# Changes to a nanobody against a DUF2511 domain-containing protein

The target is a DUF2511 domain-containing protein from Enterobacterales.

Target sequence: MKKLILLALTLSFCGTALAKENSEAVFKRDFSDEWPLSFDRAVLTCVPGNGVFVINPMSEIKYPINGIAQGLAKSGRVKAGDLNSVWLDDPDYPGTKKSIGVLLDKGLELCD

Starting nanobody, numbered sequentially rather than by an antibody scheme: EVQLVESGGGLVQAGGSLRLSCVASGINIDDNQLAWYRQPPGNERDWVATIGFGGIRYADSVKGRFTVSRDNAKNTLYLQMNSLEPEDTATYYCWDTFFRIWGQGTLVTVSS

In silico complex, binder last:
Amino acid sequence: MKKLILLALTLSFCGTALAKENSEAVFKRDFSDEWPLSFDRAVLTCVPGNGVFVINPMSEIKYPINGIAQGLAKSGRVKAGDLNSVWLDDPDYPGTKKSIGVLLDKGLELCD
Amino acid sequence: EVQLVESGGGLVQAGGSLRLSCVASGINIDDNQLAWYRQPPGNERDWVATIGFGGIRYADSVKGRFTVSRDNAKNTLYLQMNSLEPEDTATYYCWDTFFRIWGQGTLVTVSS
């Protein structure tokens, strides 16, 4: 009974763990010169509707990195920071920011 | 494959207006940072304007005269150029930050 309950809770956690996770940690050290953020680690998350956010784990501030997430932030449905404040300039292309596409691609893999 | 195709260039008198288009395929412009650059005859490419999640930015030389916008339904980026000067003569390029792809360019000639 107790072990069966533990197995059911473990299966519930394993079912939750086997369910597609909507968040993943990423680190600057795994992205040579292509890391686009001013902080050196982040949590990627995908919310329902395929909105992708990157989270600074130190501040817990969420930043939208696609159009759906931007819409959620603008509507006030998700409290979010200004991505430009943490998005690094591209020294090779003045006036533009470094590509955030590698983080977006990884974040989209977390979506259902 | 990702492609950017510029159009709308031509010959125009000083003080005139033109609207450039950049049609994207293989990407969603709403999920991207896109830019306009221009290359005057015999010179290097100069940054003109950028549109992305962080908003819209313009080079000082075009502020108040040029307006960038996008139509997500047509997957198209626009550059509205008003009060054109001979110094605006250039080949105008659309640039995709995520895939680092240039379009083939559209020539704008401003005559005095």

Every structure and effect described here is a computed prediction, with no binding measurement behind it.

## T50P/G54I

Relative to the starting design, our first reference, T50P/G54I is predicted to reduce binding sharply. In the binder's CDR2, T50 hydrogen-bonds to the backbone of target G95, and the G54 backbone bonds to target N84. The mutant cannot be placed reliably. Proline removes a hydroxyl and constrains the backbone, a plausible cost, but either change could be responsible.

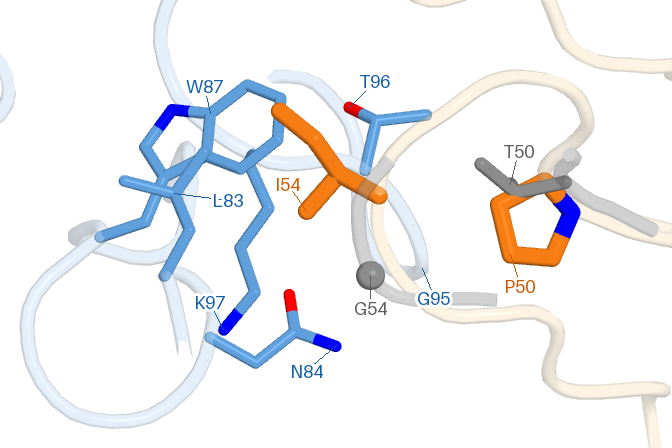
T50P/G54I laid onto the reference pose, with old side chains in gray, new ones in orange, and target residues including N84, W87 and G95 in blue. Throughout, dashed lines are the polar contacts of just the one model drawn; only those that persist from model to model count as bonds in the text.

## G54L/F98K

This mutant's affinity is estimated to be far higher than the reference's. In CDR2, L54 gives up glycine's bond to target N84 but rests against target Q70, L83 and W87, a largely nonpolar patch that should suit leucine. In CDR3, F98 lies against target S99, I100 and G101; K98 keeps the G101 contact and forms a salt bridge with target D105. Both changes look useful, though their shares cannot be separated. G54L/F98K becomes the reference.

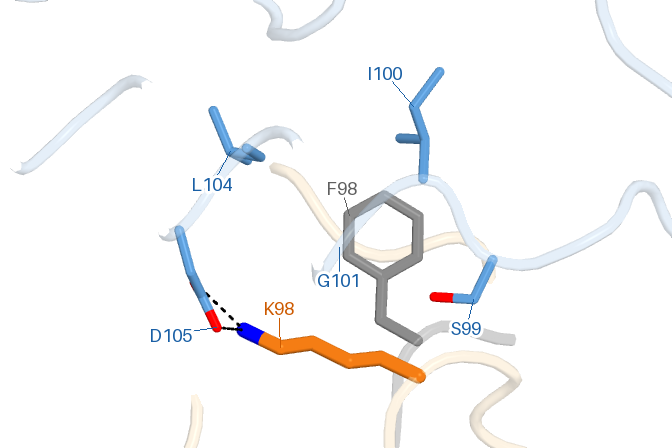
F98K beside target S99, I100, G101 and D105.

## W95Q/R100M

With W95Q/R100M in CDR3, affinity is expected to fall steeply. Binder W95 lies against target Y93, which the smaller, polar Q95 hardly reaches. M100 keeps arginine's contact with that tyrosine but, being uncharged, loses the salt bridge to target D90. Either loss could matter, and the reference stands.

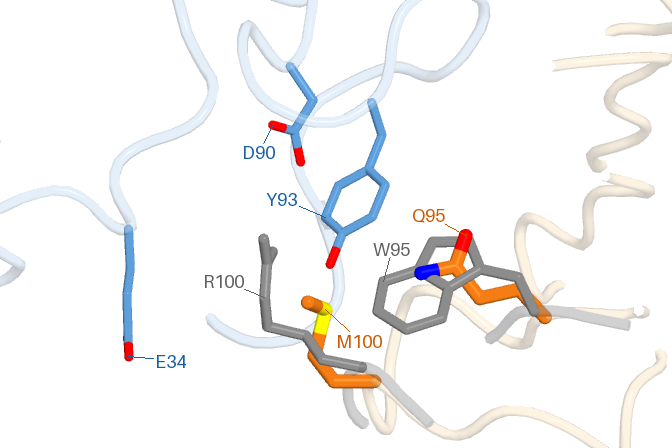
W95Q/R100M with target E34, D90 and Y93.

## T50S/L54M

T50S/L54M does essentially nothing to predicted binding. Serine retains threonine's hydroxyl and the bond to the backbone of target G95. Methionine, flexible and nonpolar, covers target Q70, L83 and W87 as leucine does, and also reaches N84. Both CDR2 changes appear to preserve the useful chemistry, but neither is carried forward.

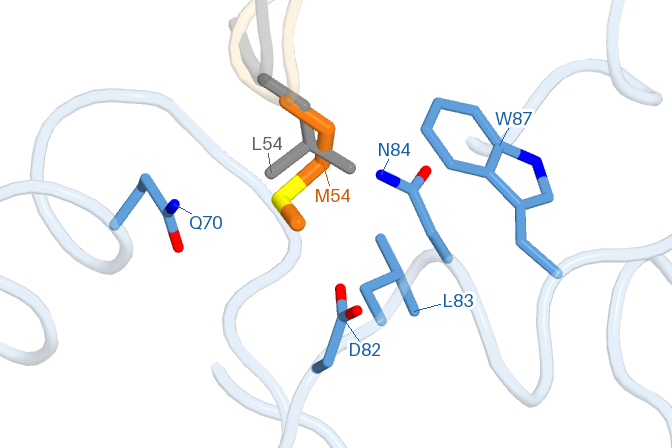
L54M with target Q70, L83, N84 and W87.

## G52N/F53H

The estimated affinity of G52N/F53H is higher than the reference's. In CDR2, N52 meets target W87, where glycine has no lasting contact. H53 touches less of the target than phenylalanine but keeps I65, N66 and W87, and adds a hydrogen bond to the backbone of target P64. The gain may come from that bond, from N52, or from both. The reference now carries G52N/F53H/G54L/F98K.

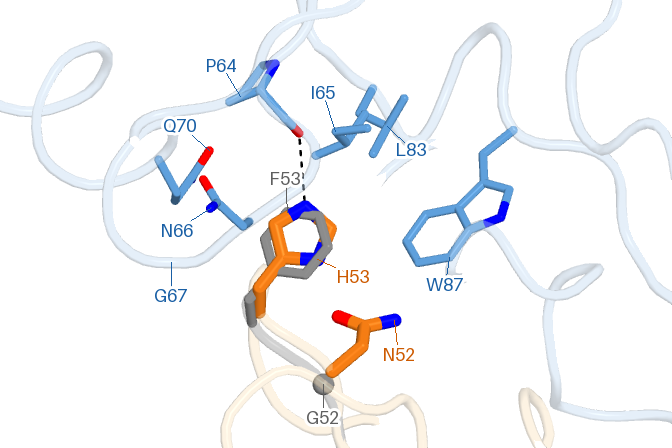
G52N/F53H with target P64, I65, N66 and W87.

## Q33E/T50H

With Q33E/T50H, affinity is expected to drop a long way. In CDR1, Q33 lies along target T96 and K97 and bonds to the K97 backbone; E33 instead bonds to target S99 and the I100 backbone. H50 touches target T96 but loses the G95 bond. Binder D31 and W47 also lose their respective contacts with target G67 and P94, suggesting a wider disturbance. The reference is unchanged.

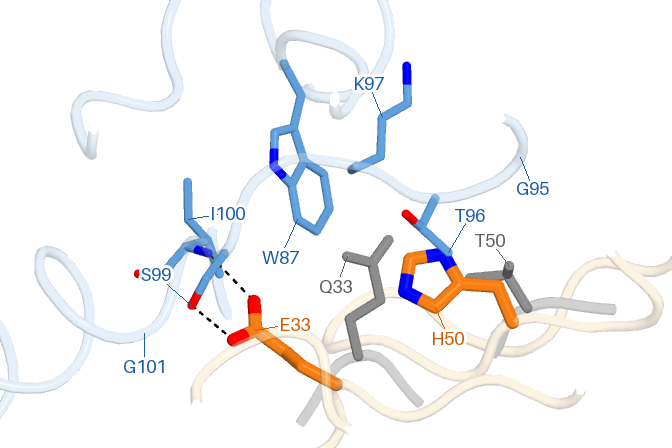
Q33E/T50H with target G95, T96, K97, S99 and I100.

## T50Y/L54E

T50Y/L54E greatly reduces modelled binding and is set aside. No dependable pose emerges, so we can reason only from the old CDR2 contacts. Tyrosine may be too large where T50 meets the backbone of target G95, while glutamate would bring a charge against nonpolar target L83 and W87.

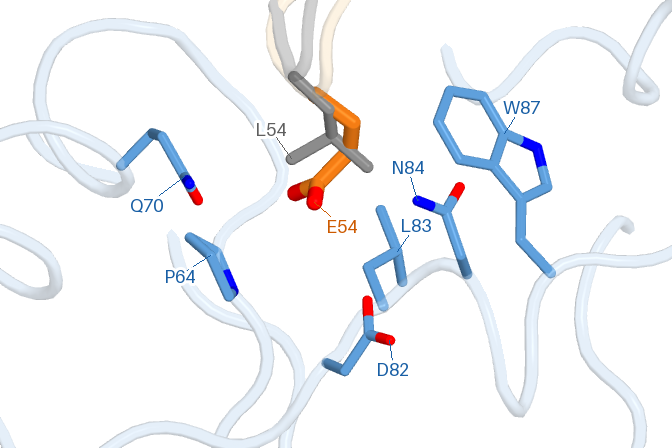
L54E near target Q70, L83 and W87.

## L54S/W95I

This mutant's affinity is estimated to be far below that of the reference, which stays. S54 only grazes the target patch around L83 and W87 that leucine covers, probably because it is too short. In CDR3, I95 still touches target Y93, although an aliphatic side chain may be a poor substitute for tryptophan's broad ring.

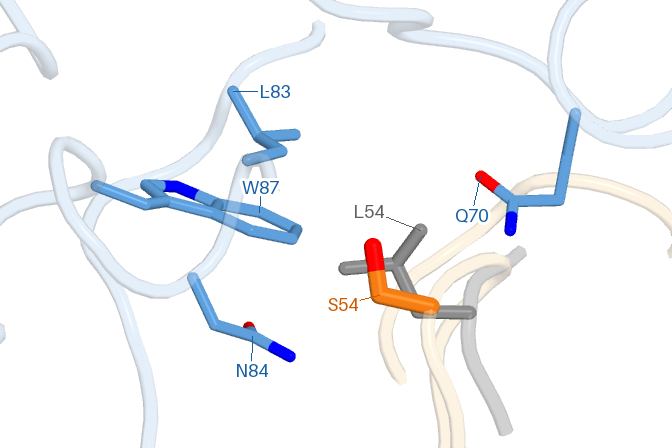
L54S with target Q70, L83, N84 and W87.

## D31I/T97F

With D31I/T97F, affinity is predicted to decrease sharply, and neither change is kept. In CDR1, D31 touches target N66 and bonds to the G67 backbone; I31 holds no lasting contact. In CDR3, F97 extends threonine's contact with target T96 to Y93 and S99. Meanwhile, binder Q33 loses target T96 and binder K98 loses target G101, so the ring may gain its contacts at its neighbors' expense.

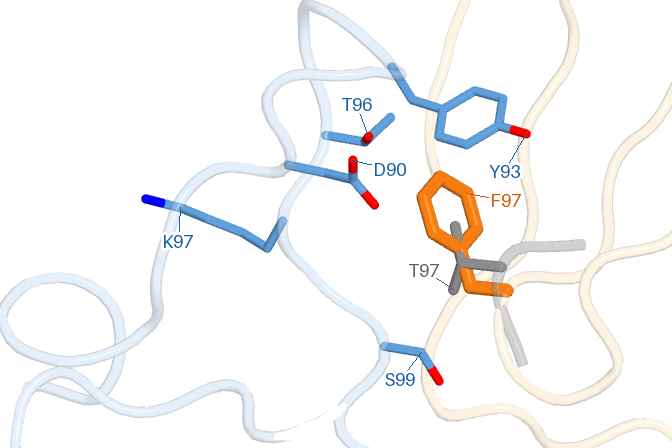
T97F with target Y93, T96 and S99.

## D31N/Q33E

D31N/Q33E reduces predicted binding, leaving the reference in place. N31 keeps the bond to the target G67 backbone and touches target L104 instead of N66. E33 retains glutamine's contacts with target T96 and K97, unlike when paired with T50H. The contacts do not readily explain the decline, though moving a negative charge within CDR1 might contribute.

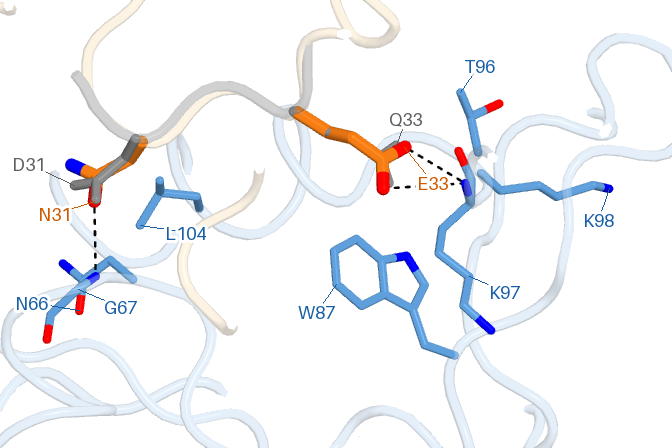
D31N/Q33E with target N66, G67, T96, K97 and L104.

## N52G/L54V

The estimated affinity of N52G/L54V is much lower than the reference's, so it is dropped. Restoring glycine removes position 52's contact with target W87. The shorter V54 touches target L83, N84 and W87 but no longer reaches Q70. Trimming both side chains probably leaves CDR2 fitting this patch less closely.

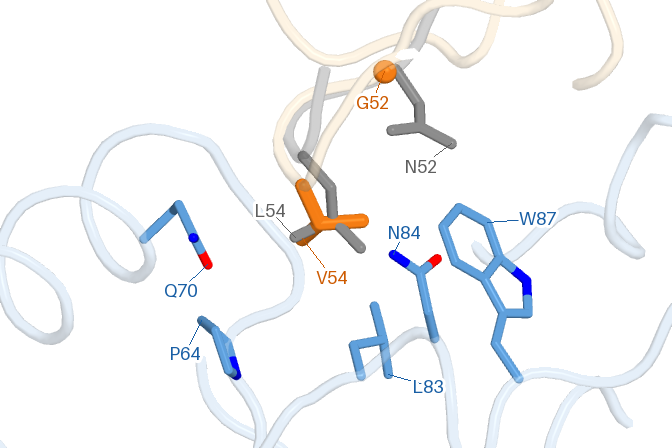
N52G/L54V with target Q70, L83, N84 and W87.

## Q33Y/H53Y

With Q33Y/H53Y, affinity is expected to fall heavily, and the reference remains. Binder Q33 in CDR1 and H53 in CDR2 bond to the target backbone at K97 and P64, respectively. Tyrosine can also hydrogen-bond, but its hydroxyl sits beyond a large, rigid ring and may not fit either site. This is conjecture, as the mutant has no trustworthy pose.

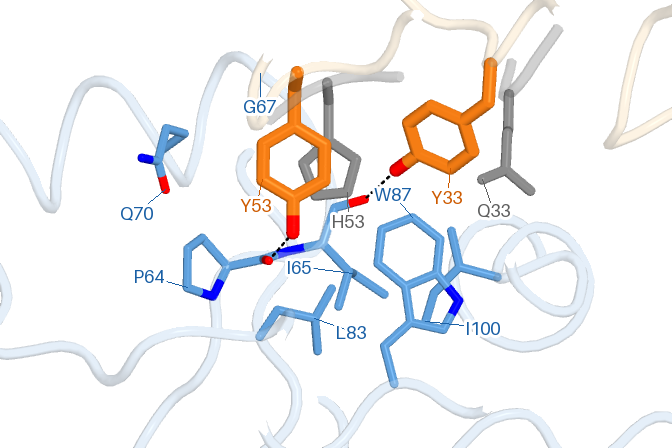
Q33Y/H53Y near target P64, I65, W87 and I100.

## A35Q/L54S

A35Q/L54S strongly weakens computed binding and is not kept. Its placement on the target is uncertain. A35 in CDR1 just brushes target T96, so glutamine may crowd that spot, while serine again removes leucine's nonpolar bulk from target L83 and W87. Both mutants containing L54S fare badly, which casts suspicion on it without isolating it.

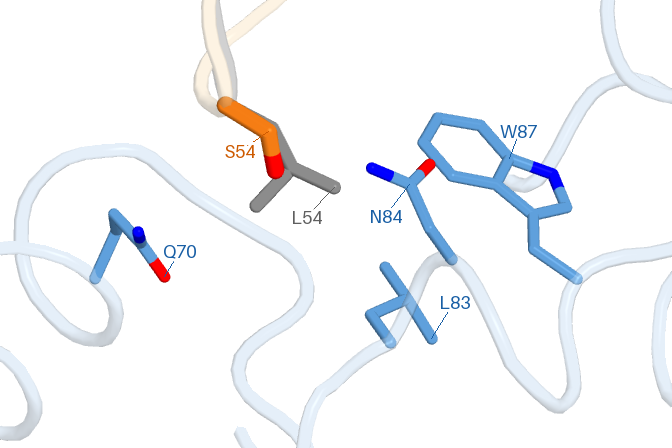
L54S laid onto the reference pose, with target Q70, L83, N84 and W87.

## D31G/T97Q

This mutant's affinity is estimated to be lower than the reference's. G31 gives up the CDR1 contacts with target N66 and G67. In CDR3, Q97 trades target T96 for S99 and a bond to the backbone of target K97. Next door, binder K98 loses both target G101 and the D105 salt bridge. The new bond apparently cannot offset these losses, and the reference holds.

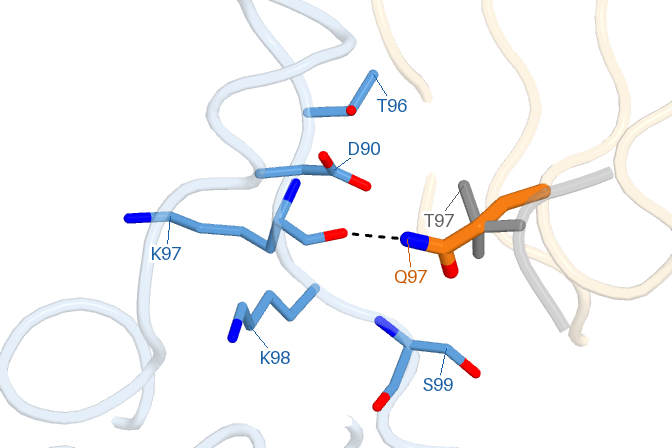
T97Q with target T96, K97 and S99.

## T97L/R100I

With T97L/R100I, predicted affinity decreases greatly, and the pair is discarded. In the reference, binder T97 rests on target T96, while R100 only skims target E34, D90 and Y93. The mutant yields no reliable structure to inspect. Extra bulk at 97, or the loss of positive charge near acidic target residues, could unsettle CDR3.

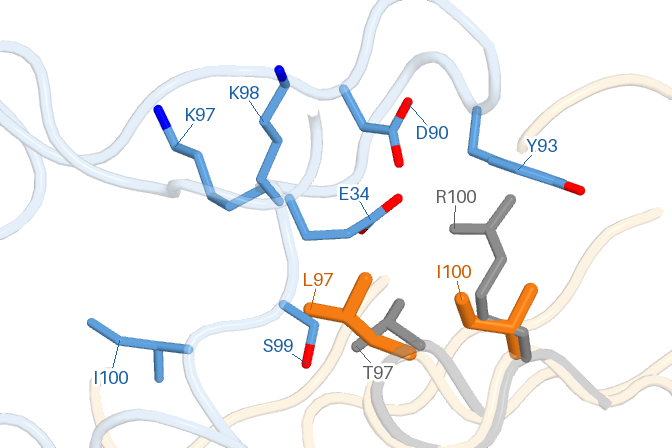
T97L/R100I laid onto the reference pose, with target E34, D90, Y93 and S99.

## A35V/R100P

A35V/R100P reduces modelled binding and is not adopted. V35 in CDR1 meets target T96 more fully than alanine, but binder Q33 loses its contact there. P100 lacks even arginine's light contacts, and framework Y37 loses its bond to the target Y93 backbone. Valine may displace a neighbor, or proline may reshape CDR3.

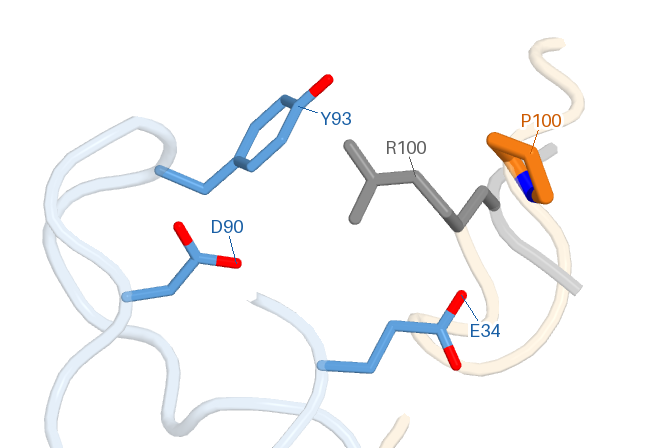
R100P with target E34, D90 and Y93.

## L54I/F99P

The affinity of L54I/F99P is estimated to be lower, so the reference is retained. I54 keeps target L83 and W87 but misses Q70, suggesting that branching matters even between side chains of equal size. Binder position 99 has no persistent target contact before or after, so any effect of proline is presumably indirect, through the shape of CDR3.

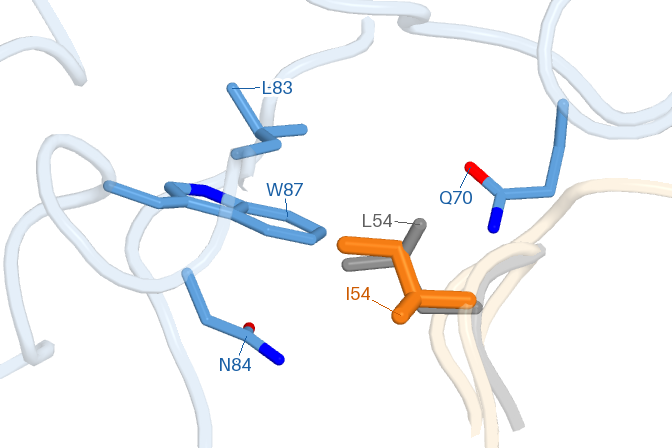
L54I with target Q70, L83, N84 and W87.

## D31P/L54F

With D31P/L54F, affinity is expected to drop sharply, and neither change is carried forward. P31 loses target N66 and G67 and merely grazes L104. F54 keeps leucine's partners and adds target P64 and I65, but binder H53 loses its P64 bond and its contacts with target I65 and W87. The larger ring seems to compete with its CDR2 neighbor for space.

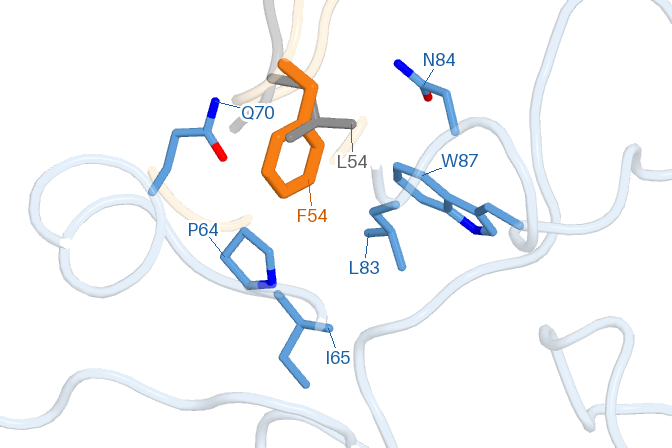
L54F with target P64, I65, Q70, L83 and W87.

## What the target wants from a binder

The best design overall is G52N/F53H/G54L/F98K, predicted to bind far better than the start, with a confidently modelled interface.

Its sequence: EVQLVESGGGLVQAGGSLRLSCVASGINIDDNQLAWYRQPPGNERDWVATINHLGIRYADSVKGRFTVSRDNAKNTLYLQMNSLEPEDTATYYCWDTKFRIWGQGTLVTVSS

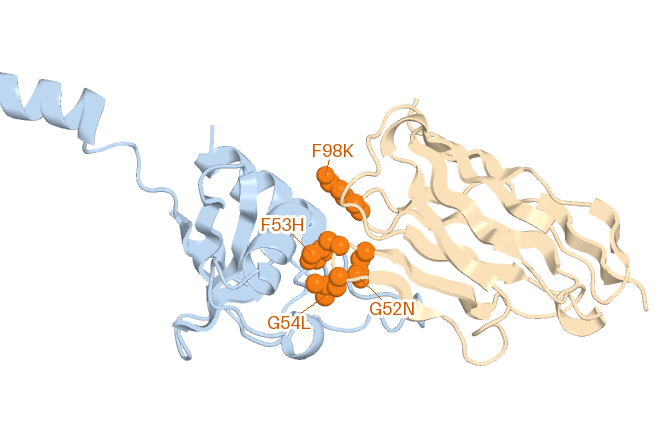
The whole final complex, with the target pale blue, the binder pale orange and the G52N/F53H/G54L/F98K side chains as orange spheres.

Because changes come in pairs, preferences at single positions are inferences. The predictions favor a medium-sized nonpolar side chain at binder position 54, leucine or methionine, against target Q70, L83 and W87. Beside it they favor N52 on target W87 together with H53, which bonds to the target P64 backbone. In CDR3 they favor a positive K98 facing target D105, a broad aromatic W95 against target Y93, and a compact T97 against target T96.

They also favor polar side chains that reach the target's backbone: binder D31 to G67, Q33 to K97, and threonine or serine at 50 to G95. Framework Y37, W47 and W102 bring aromatic rings to the target's Y93–T96 loop, though no mutant tests them.

The predictions argue against proline or large rings at binder position 50, extra bulk at 35 or 97, and short, charged, β-branched or aromatic residues at 54. Every mutant replacing binder D31, Q33, W95 or R100 also fares worse. Above all, they caution against gaining a contact at the cost of a neighbor's hydrogen bond or salt bridge.